# Nanobody design against a Pontibacillus sigma-70 family RNA polymerase sigma factor

Target sequence: MKKKRSLDDYYEAYAQDVYRYLLFLSKDVETVKDCLQETFFRAYLHVEELSDEKVKPWLFRVARNVWIDYKRKNSRVHPYDGIFDQEDTKALLPIDALLVKERLQTTLTHIEQLSDQQKQAIVLVGIHELSQAEAASVLGISPGHLRIVLFRARKALRQKEREIEDG

Starting nanobody, numbered sequentially along the chain: EVQLVESGGGVVQPGGSLRLSCVASRINFAVEFMAWYRQTPGNQRDWLATIDDDGGTKYADSVKGRFTVSRDNAKNTVYLQMNSLRPEDTALYYCRDKIHGYWGQGTLVTVSS

The structures and binding effects described here were computed, not measured.

## Round 1: T50N + D52E

T50N + D52E, both in CDR2, was predicted to bind far worse than the starting design. Binder T50 had hydrogen-bonded to the backbone of target E49, and binder D52 had rested against target K54. The variant had no reliable modelled placement. Longer side chains may have fitted poorly here, but neither change was tested alone.

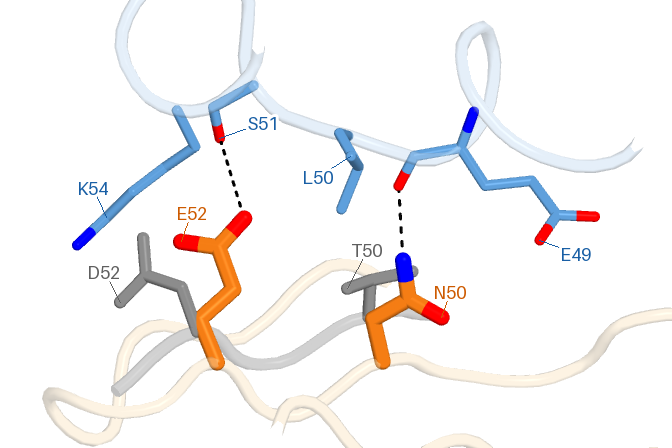
T50N + D52E near target E49, L50, S51 and K54, with old side chains gray, new ones orange and target residues blue. Throughout, dashed lines are the polar contacts of just the one model drawn; the text goes by what most predictions agree on, which may be fewer bonds.

## Round 2: K58I + I99P

With K58I + I99P, predicted affinity was much lower, and no convincing complex emerged. In CDR2, K58 had hydrogen-bonded to the backbone of target E48 and L50, which an isoleucine side chain cannot do. In CDR3, I99 had packed against target W58 and R61, and proline may have both reduced that packing and constrained the loop.

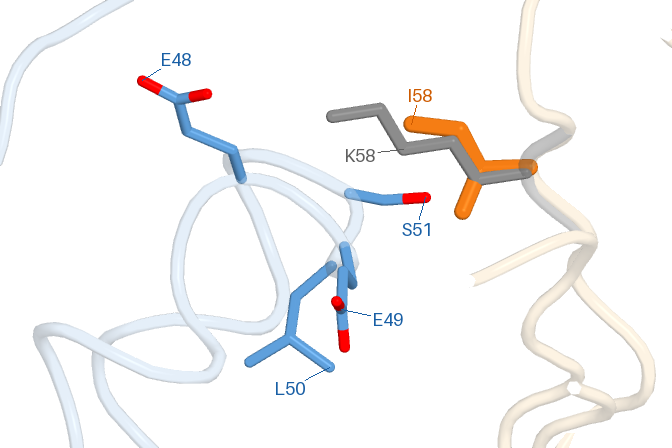
K58I laid onto the earlier design's pose, beside target E48, E49, L50 and S51.

## Round 3: V31F + K98L

V31F + K98L was predicted to bind better and became the running best. In CDR1, V31 had made a backbone hydrogen bond to target R61 and packed on R61 and G140, whereas F31 only grazed R61. In CDR3, L98 kept the backbone hydrogen bond to target W58 but lost the lysine's contacts with target H46 and its salt bridge to E49.

Binder H100 gained packing on target N65, yet with so much lost, the contacts did not readily explain the improvement.

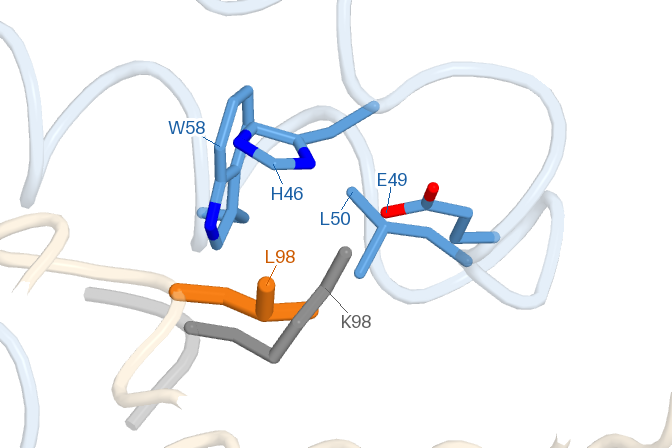
K98L beside target H46, E49, L50 and W58.

## Round 4: T50R + D54S

T50R + D54S was expected to hurt greatly, and the variant could not be placed with confidence. A long, charged arginine replaced the compact threonine that bonded to the backbone of target E49. Serine removed the charge behind binder D54's salt bridge to target K54. Either crowding or the lost charge pair could have been responsible.

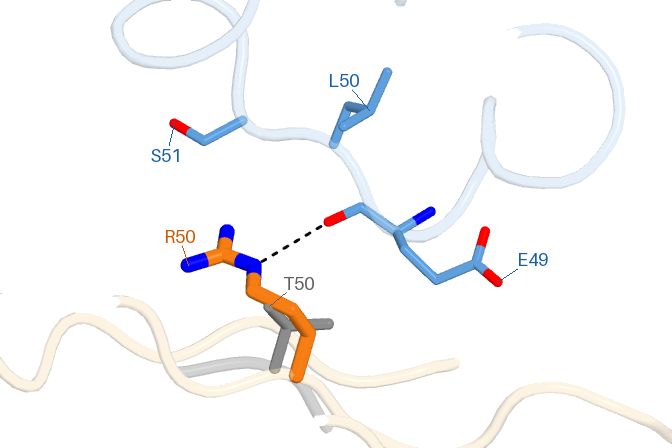
T50R beside target E49, L50 and S51.

## Round 5: F33P + L98Y

Predicted affinity was far lower for F33P + L98Y, whose binding position was uncertain. In CDR1, F33 had lain against target L50, K54 and W58, a surface that proline probably could not cover. Tyrosine also added bulk where binder L98 had made a backbone hydrogen bond to target W58.

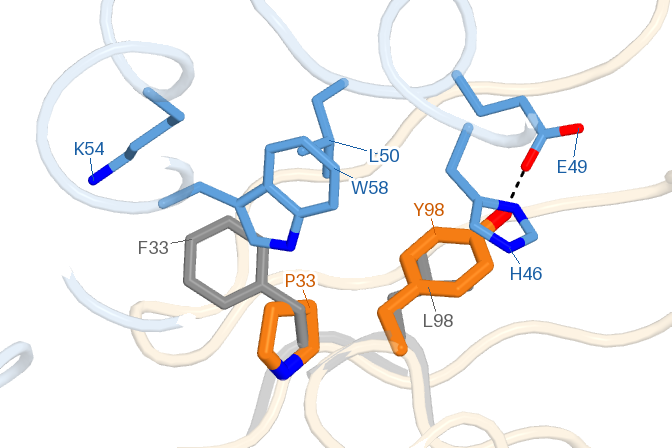
F33P + L98Y among target H46, E49, L50, K54 and W58.

## Round 6: F31G + I99T

The F31G + I99T variant was predicted to bind much worse. Binder G31 made a backbone hydrogen bond to target R61, which F31 had only brushed. Binder T99 kept packing on R61, reached target V62 and made a backbone hydrogen bond to target R42, but left W58. Losing hydrophobic contact with that tryptophan, or loosening CDR1 with glycine, may have outweighed the new bonds.

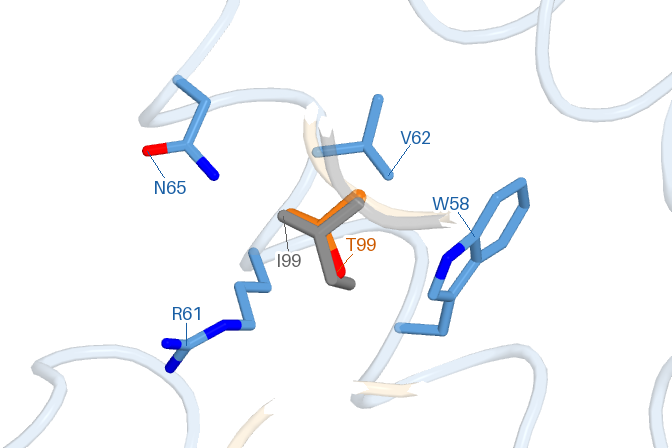
I99T near target W58, R61, V62 and N65.

## Round 7: D52S + D54T

D52S + D54T was expected to hurt severely and yielded no dependable complex. Both binder aspartates had met target K54, D52 by packing and D54 through a salt bridge. Neutral replacements took away the negative charge around that lysine, a plausible cause of the decline.

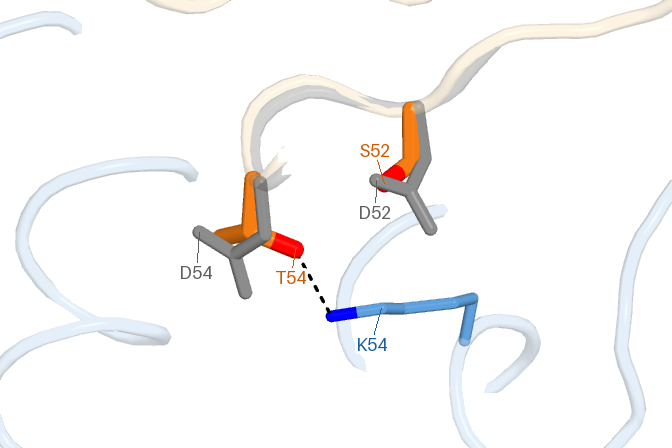
D52S + D54T around target K54.

## Round 8: G56D + I99P

For G56D + I99P, predicted affinity was far below that of the running best, and the arrangement of the complex was unresolved. G56 in CDR2 had made no lasting target contact, though glycine can matter for loop shape. Proline again replaced the isoleucine that packed on target W58 and R61. Its recurrence from round 2 cast suspicion on I99P without clearing G56D.

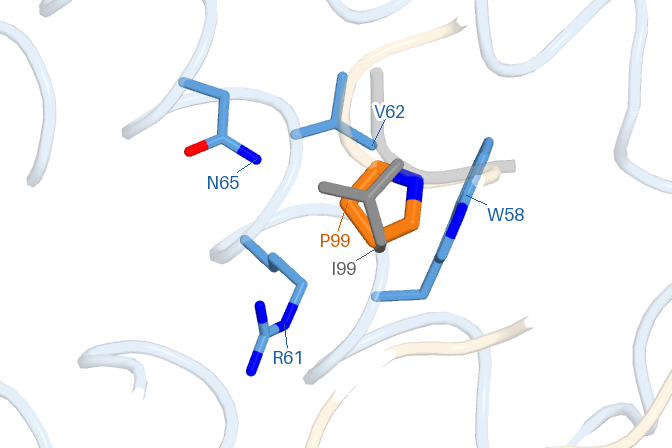
I99P near target W58, R61, V62 and N65.

## Round 9: D52E + I99L

D52E + I99L was predicted to bind worse. Binder E52 still packed on target K54 and added hydrogen bonds to target S51, while L99 kept the isoleucine's partners, target W58 and R61. Binder F31 gained packing on target G140 and I141.

However, binder L98 lost its backbone bond to target W58, and binder H100 left target N65. Even these conservative changes may have shifted CDR3 unfavorably.

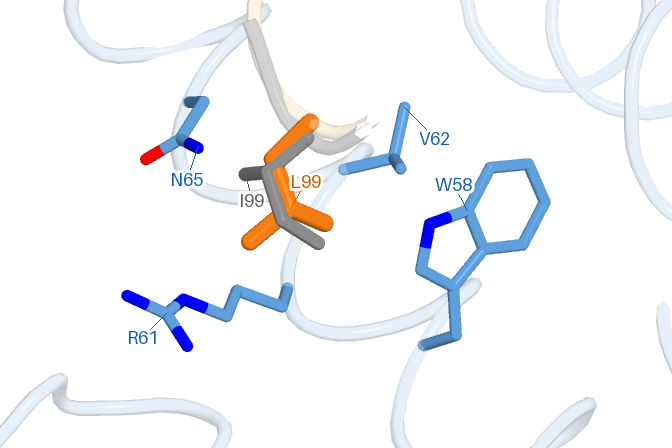
I99L near target W58, R61, V62 and N65.

## Round 10: T50R + L98T

Predicted affinity was much lower with T50R + L98T, and no trustworthy pose was found. Arginine again replaced the threonine that bonded to target E49. Binder L98's bond to target W58 had used the backbone, so threonine could in principle have kept it, although branching close to the backbone might have altered CDR3.

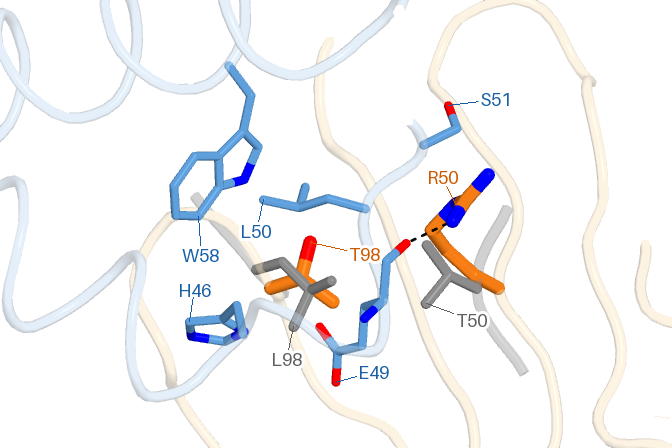
T50R + L98T near target H46, E49, L50, S51 and W58.

## Round 11: D53Y + K58F

D53Y + K58F was predicted to bind about as well as the running best and was not carried forward. In CDR2, D53 had formed a salt bridge to target K54 and a hydrogen bond to S137, whereas Y53 packed on both and on E134. Binder F58 traded the lysine's hydrogen bonds for packing on target E49, L50 and S51.

Binder F31 gained contacts with target S137, G140 and I141, while binder R96 lost its bond to target H46 and binder H100 left target N65. The gains and losses may have cancelled.

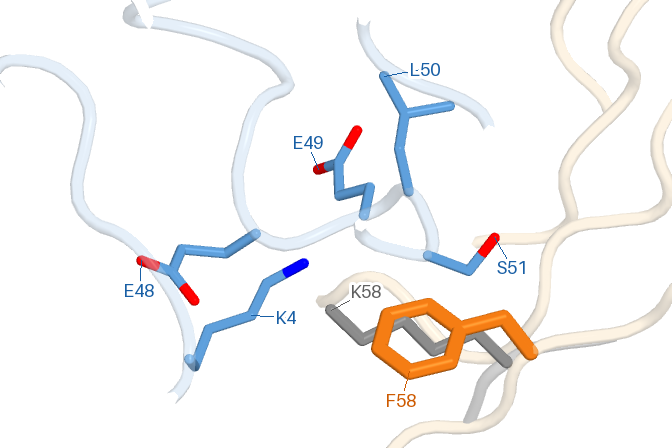
K58F beside target E48, E49, L50 and S51.

## Round 12: T50R + R96N

T50R + R96N was expected to hurt badly, and its placement was unreliable. Besides replacing the threonine at target E49, it shortened the CDR3 residue that had hydrogen-bonded to target H46. T50R had now fared similarly with three different partners, suggesting that arginine did not fit there despite the nearby negative charge.

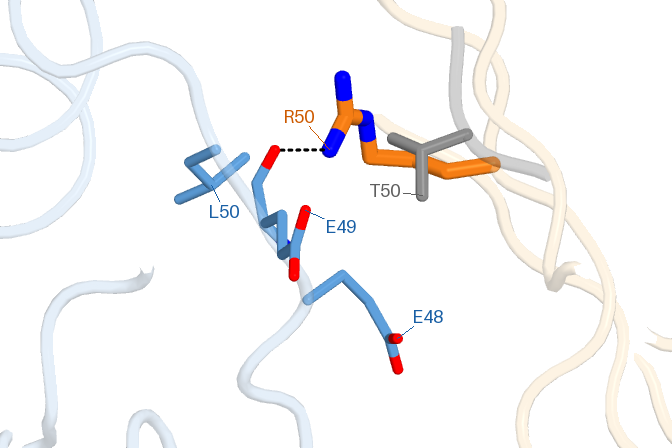
T50R beside target E48, E49 and L50.

## Round 13: F31V + D53F

Predicted affinity was higher with F31V + D53F, which became the running best. Where F31 had only skimmed target R61, the restored valine made backbone hydrogen bonds to target R61 and S137 and packed on S137 and G140. Binder F53 gave up the aspartate's polar bonds to lie against target K54, A133, E134 and S137. Binder H100 lost its packing on target N65.

The ring probably suited the alanine and the nonpolar stems of the charged residues, though the two changes could not be credited separately.

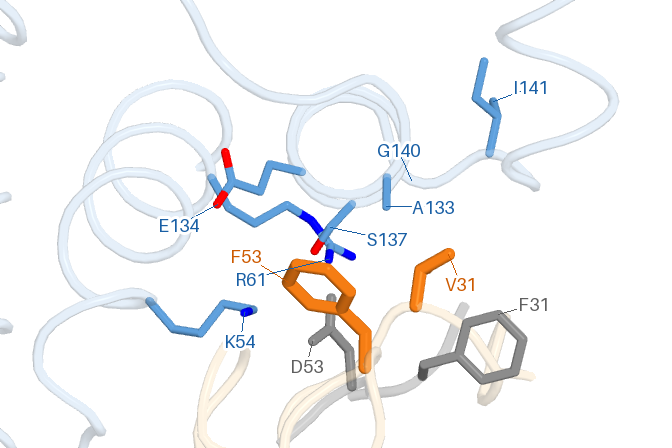
F31V + D53F among target K54, R61, A133, E134, S137, G140 and I141.

## Round 14: F33Y + H100T

F33Y + H100T was expected to help, and both changes entered the running best. Binder Y33 preserved the phenylalanine's packing on target L50, K54 and W58 and added hydrogen bonds to the backbone of K54 and W58. In CDR3, H100 had been only marginally in touch with target R61 and N65, and T100 made no persistent contact. The tyrosine hydroxyl was the likelier source of the gain, although it was not tested alone.

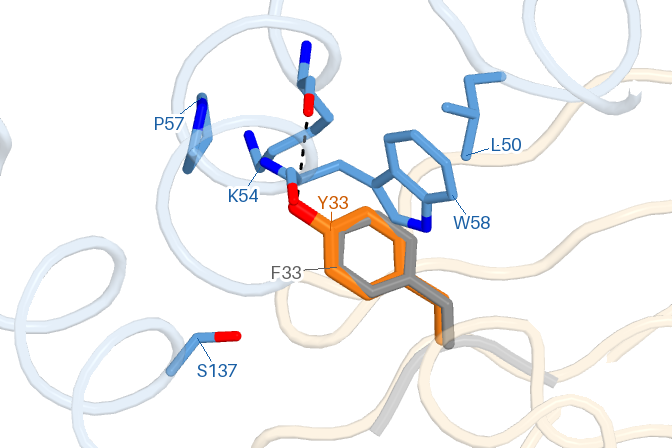
F33Y beside target L50, K54, P57, W58 and S137.

## Round 15: F53H + K58L

F53H + K58L was predicted to bind far worse. The smaller, more polar H53 kept packing on target A133 and S137 but lost K54 and E134. Binder L58 still touched target L50, without the lysine's bonds to the target backbone.

Binder Y33 also lost its hydrogen bonds and its packing on target K54. A new salt bridge from binder D52 to that lysine, and packing of binder R96 and L98 on target H46, apparently did not compensate.

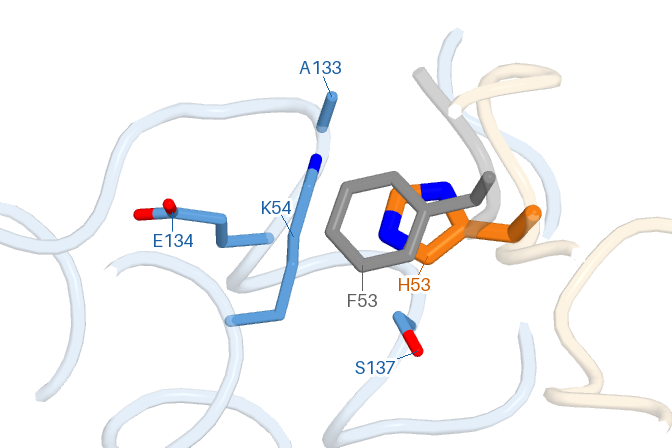
F53H near target K54, A133, E134 and S137.

## Round 16: V31F + F53P

With V31F + F53P, predicted affinity was lower. Binder F31 kept the backbone bond to target R61 but lost the one to S137, and its packing moved from target A136, S137, G140 and P143 to G140, I141 and S142. Of the phenylalanine's patch, binder P53 retained only a faint touch on target S137.

Binder D52, R96 and L98 gained the same contacts as in round 15, and Y33 suffered the same losses. This suggested that F53 helped hold Y33 in place.

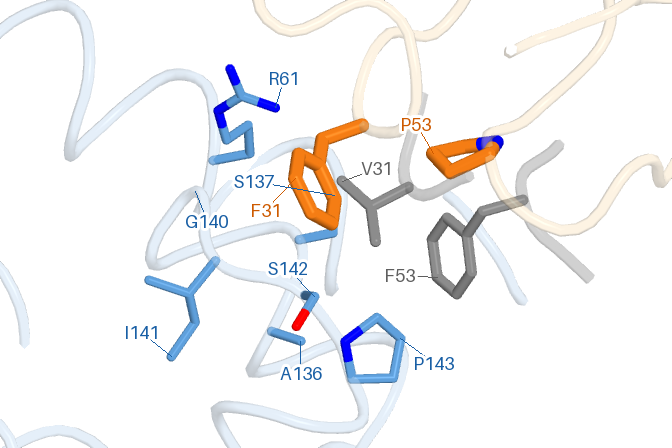
V31F + F53P near target R61, A136, S137, G140, I141, S142 and P143.

## The best design and what the target favors

The round 14 design was the best overall. It differed from the start by F33Y + D53F + K98L + H100T and was predicted to bind far better, with a confidently modelled interface.

Final sequence: EVQLVESGGGVVQPGGSLRLSCVASRINFAVEYMAWYRQTPGNQRDWLATIDFDGGTKYADSVKGRFTVSRDNAKNTVYLQMNSLRPEDTALYYCRDLITGYWGQGTLVTVSS

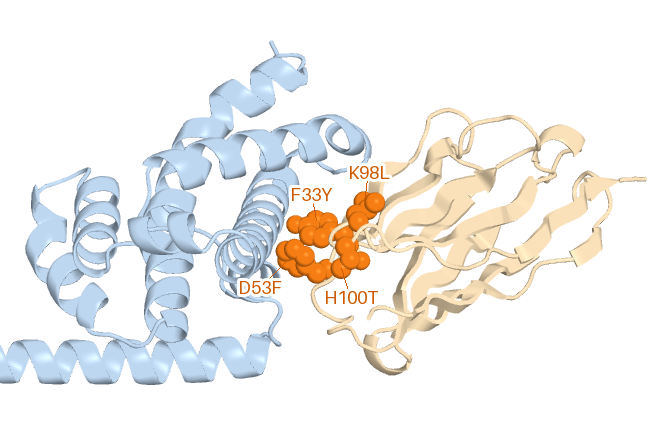
The whole final complex, with the target pale blue, the binder pale orange and side chains that differ from the start as orange spheres.

Because changes came in pairs, the preferences at single positions are inferences. The predictions favor aromatic side chains around target K54: a tyrosine at binder 33 that also covers target L50 and W58 and bonds to the backbone, and a phenylalanine at binder 53 that reaches target A133, E134 and S137. Aspartates at binder 52 and 54 complete that site, although D52 lies close to the like charge of target E53.

Around target W58 and R61, the predictions favor isoleucine at binder 99, leucine at 98 and a salt-bridging glutamate at 32. Valine at binder 31 fits alongside F53, although phenylalanine there also featured in an improved design. Near target E48 to L50, the favored design retains framework Y37 and W47, a compact threonine at 50 and a hydrogen-bonding lysine at 58, where phenylalanine may be tolerable.

The predictions argue against arginine at binder 50, proline at 33, 53 or 99, and neutralizing both aspartates beside target K54.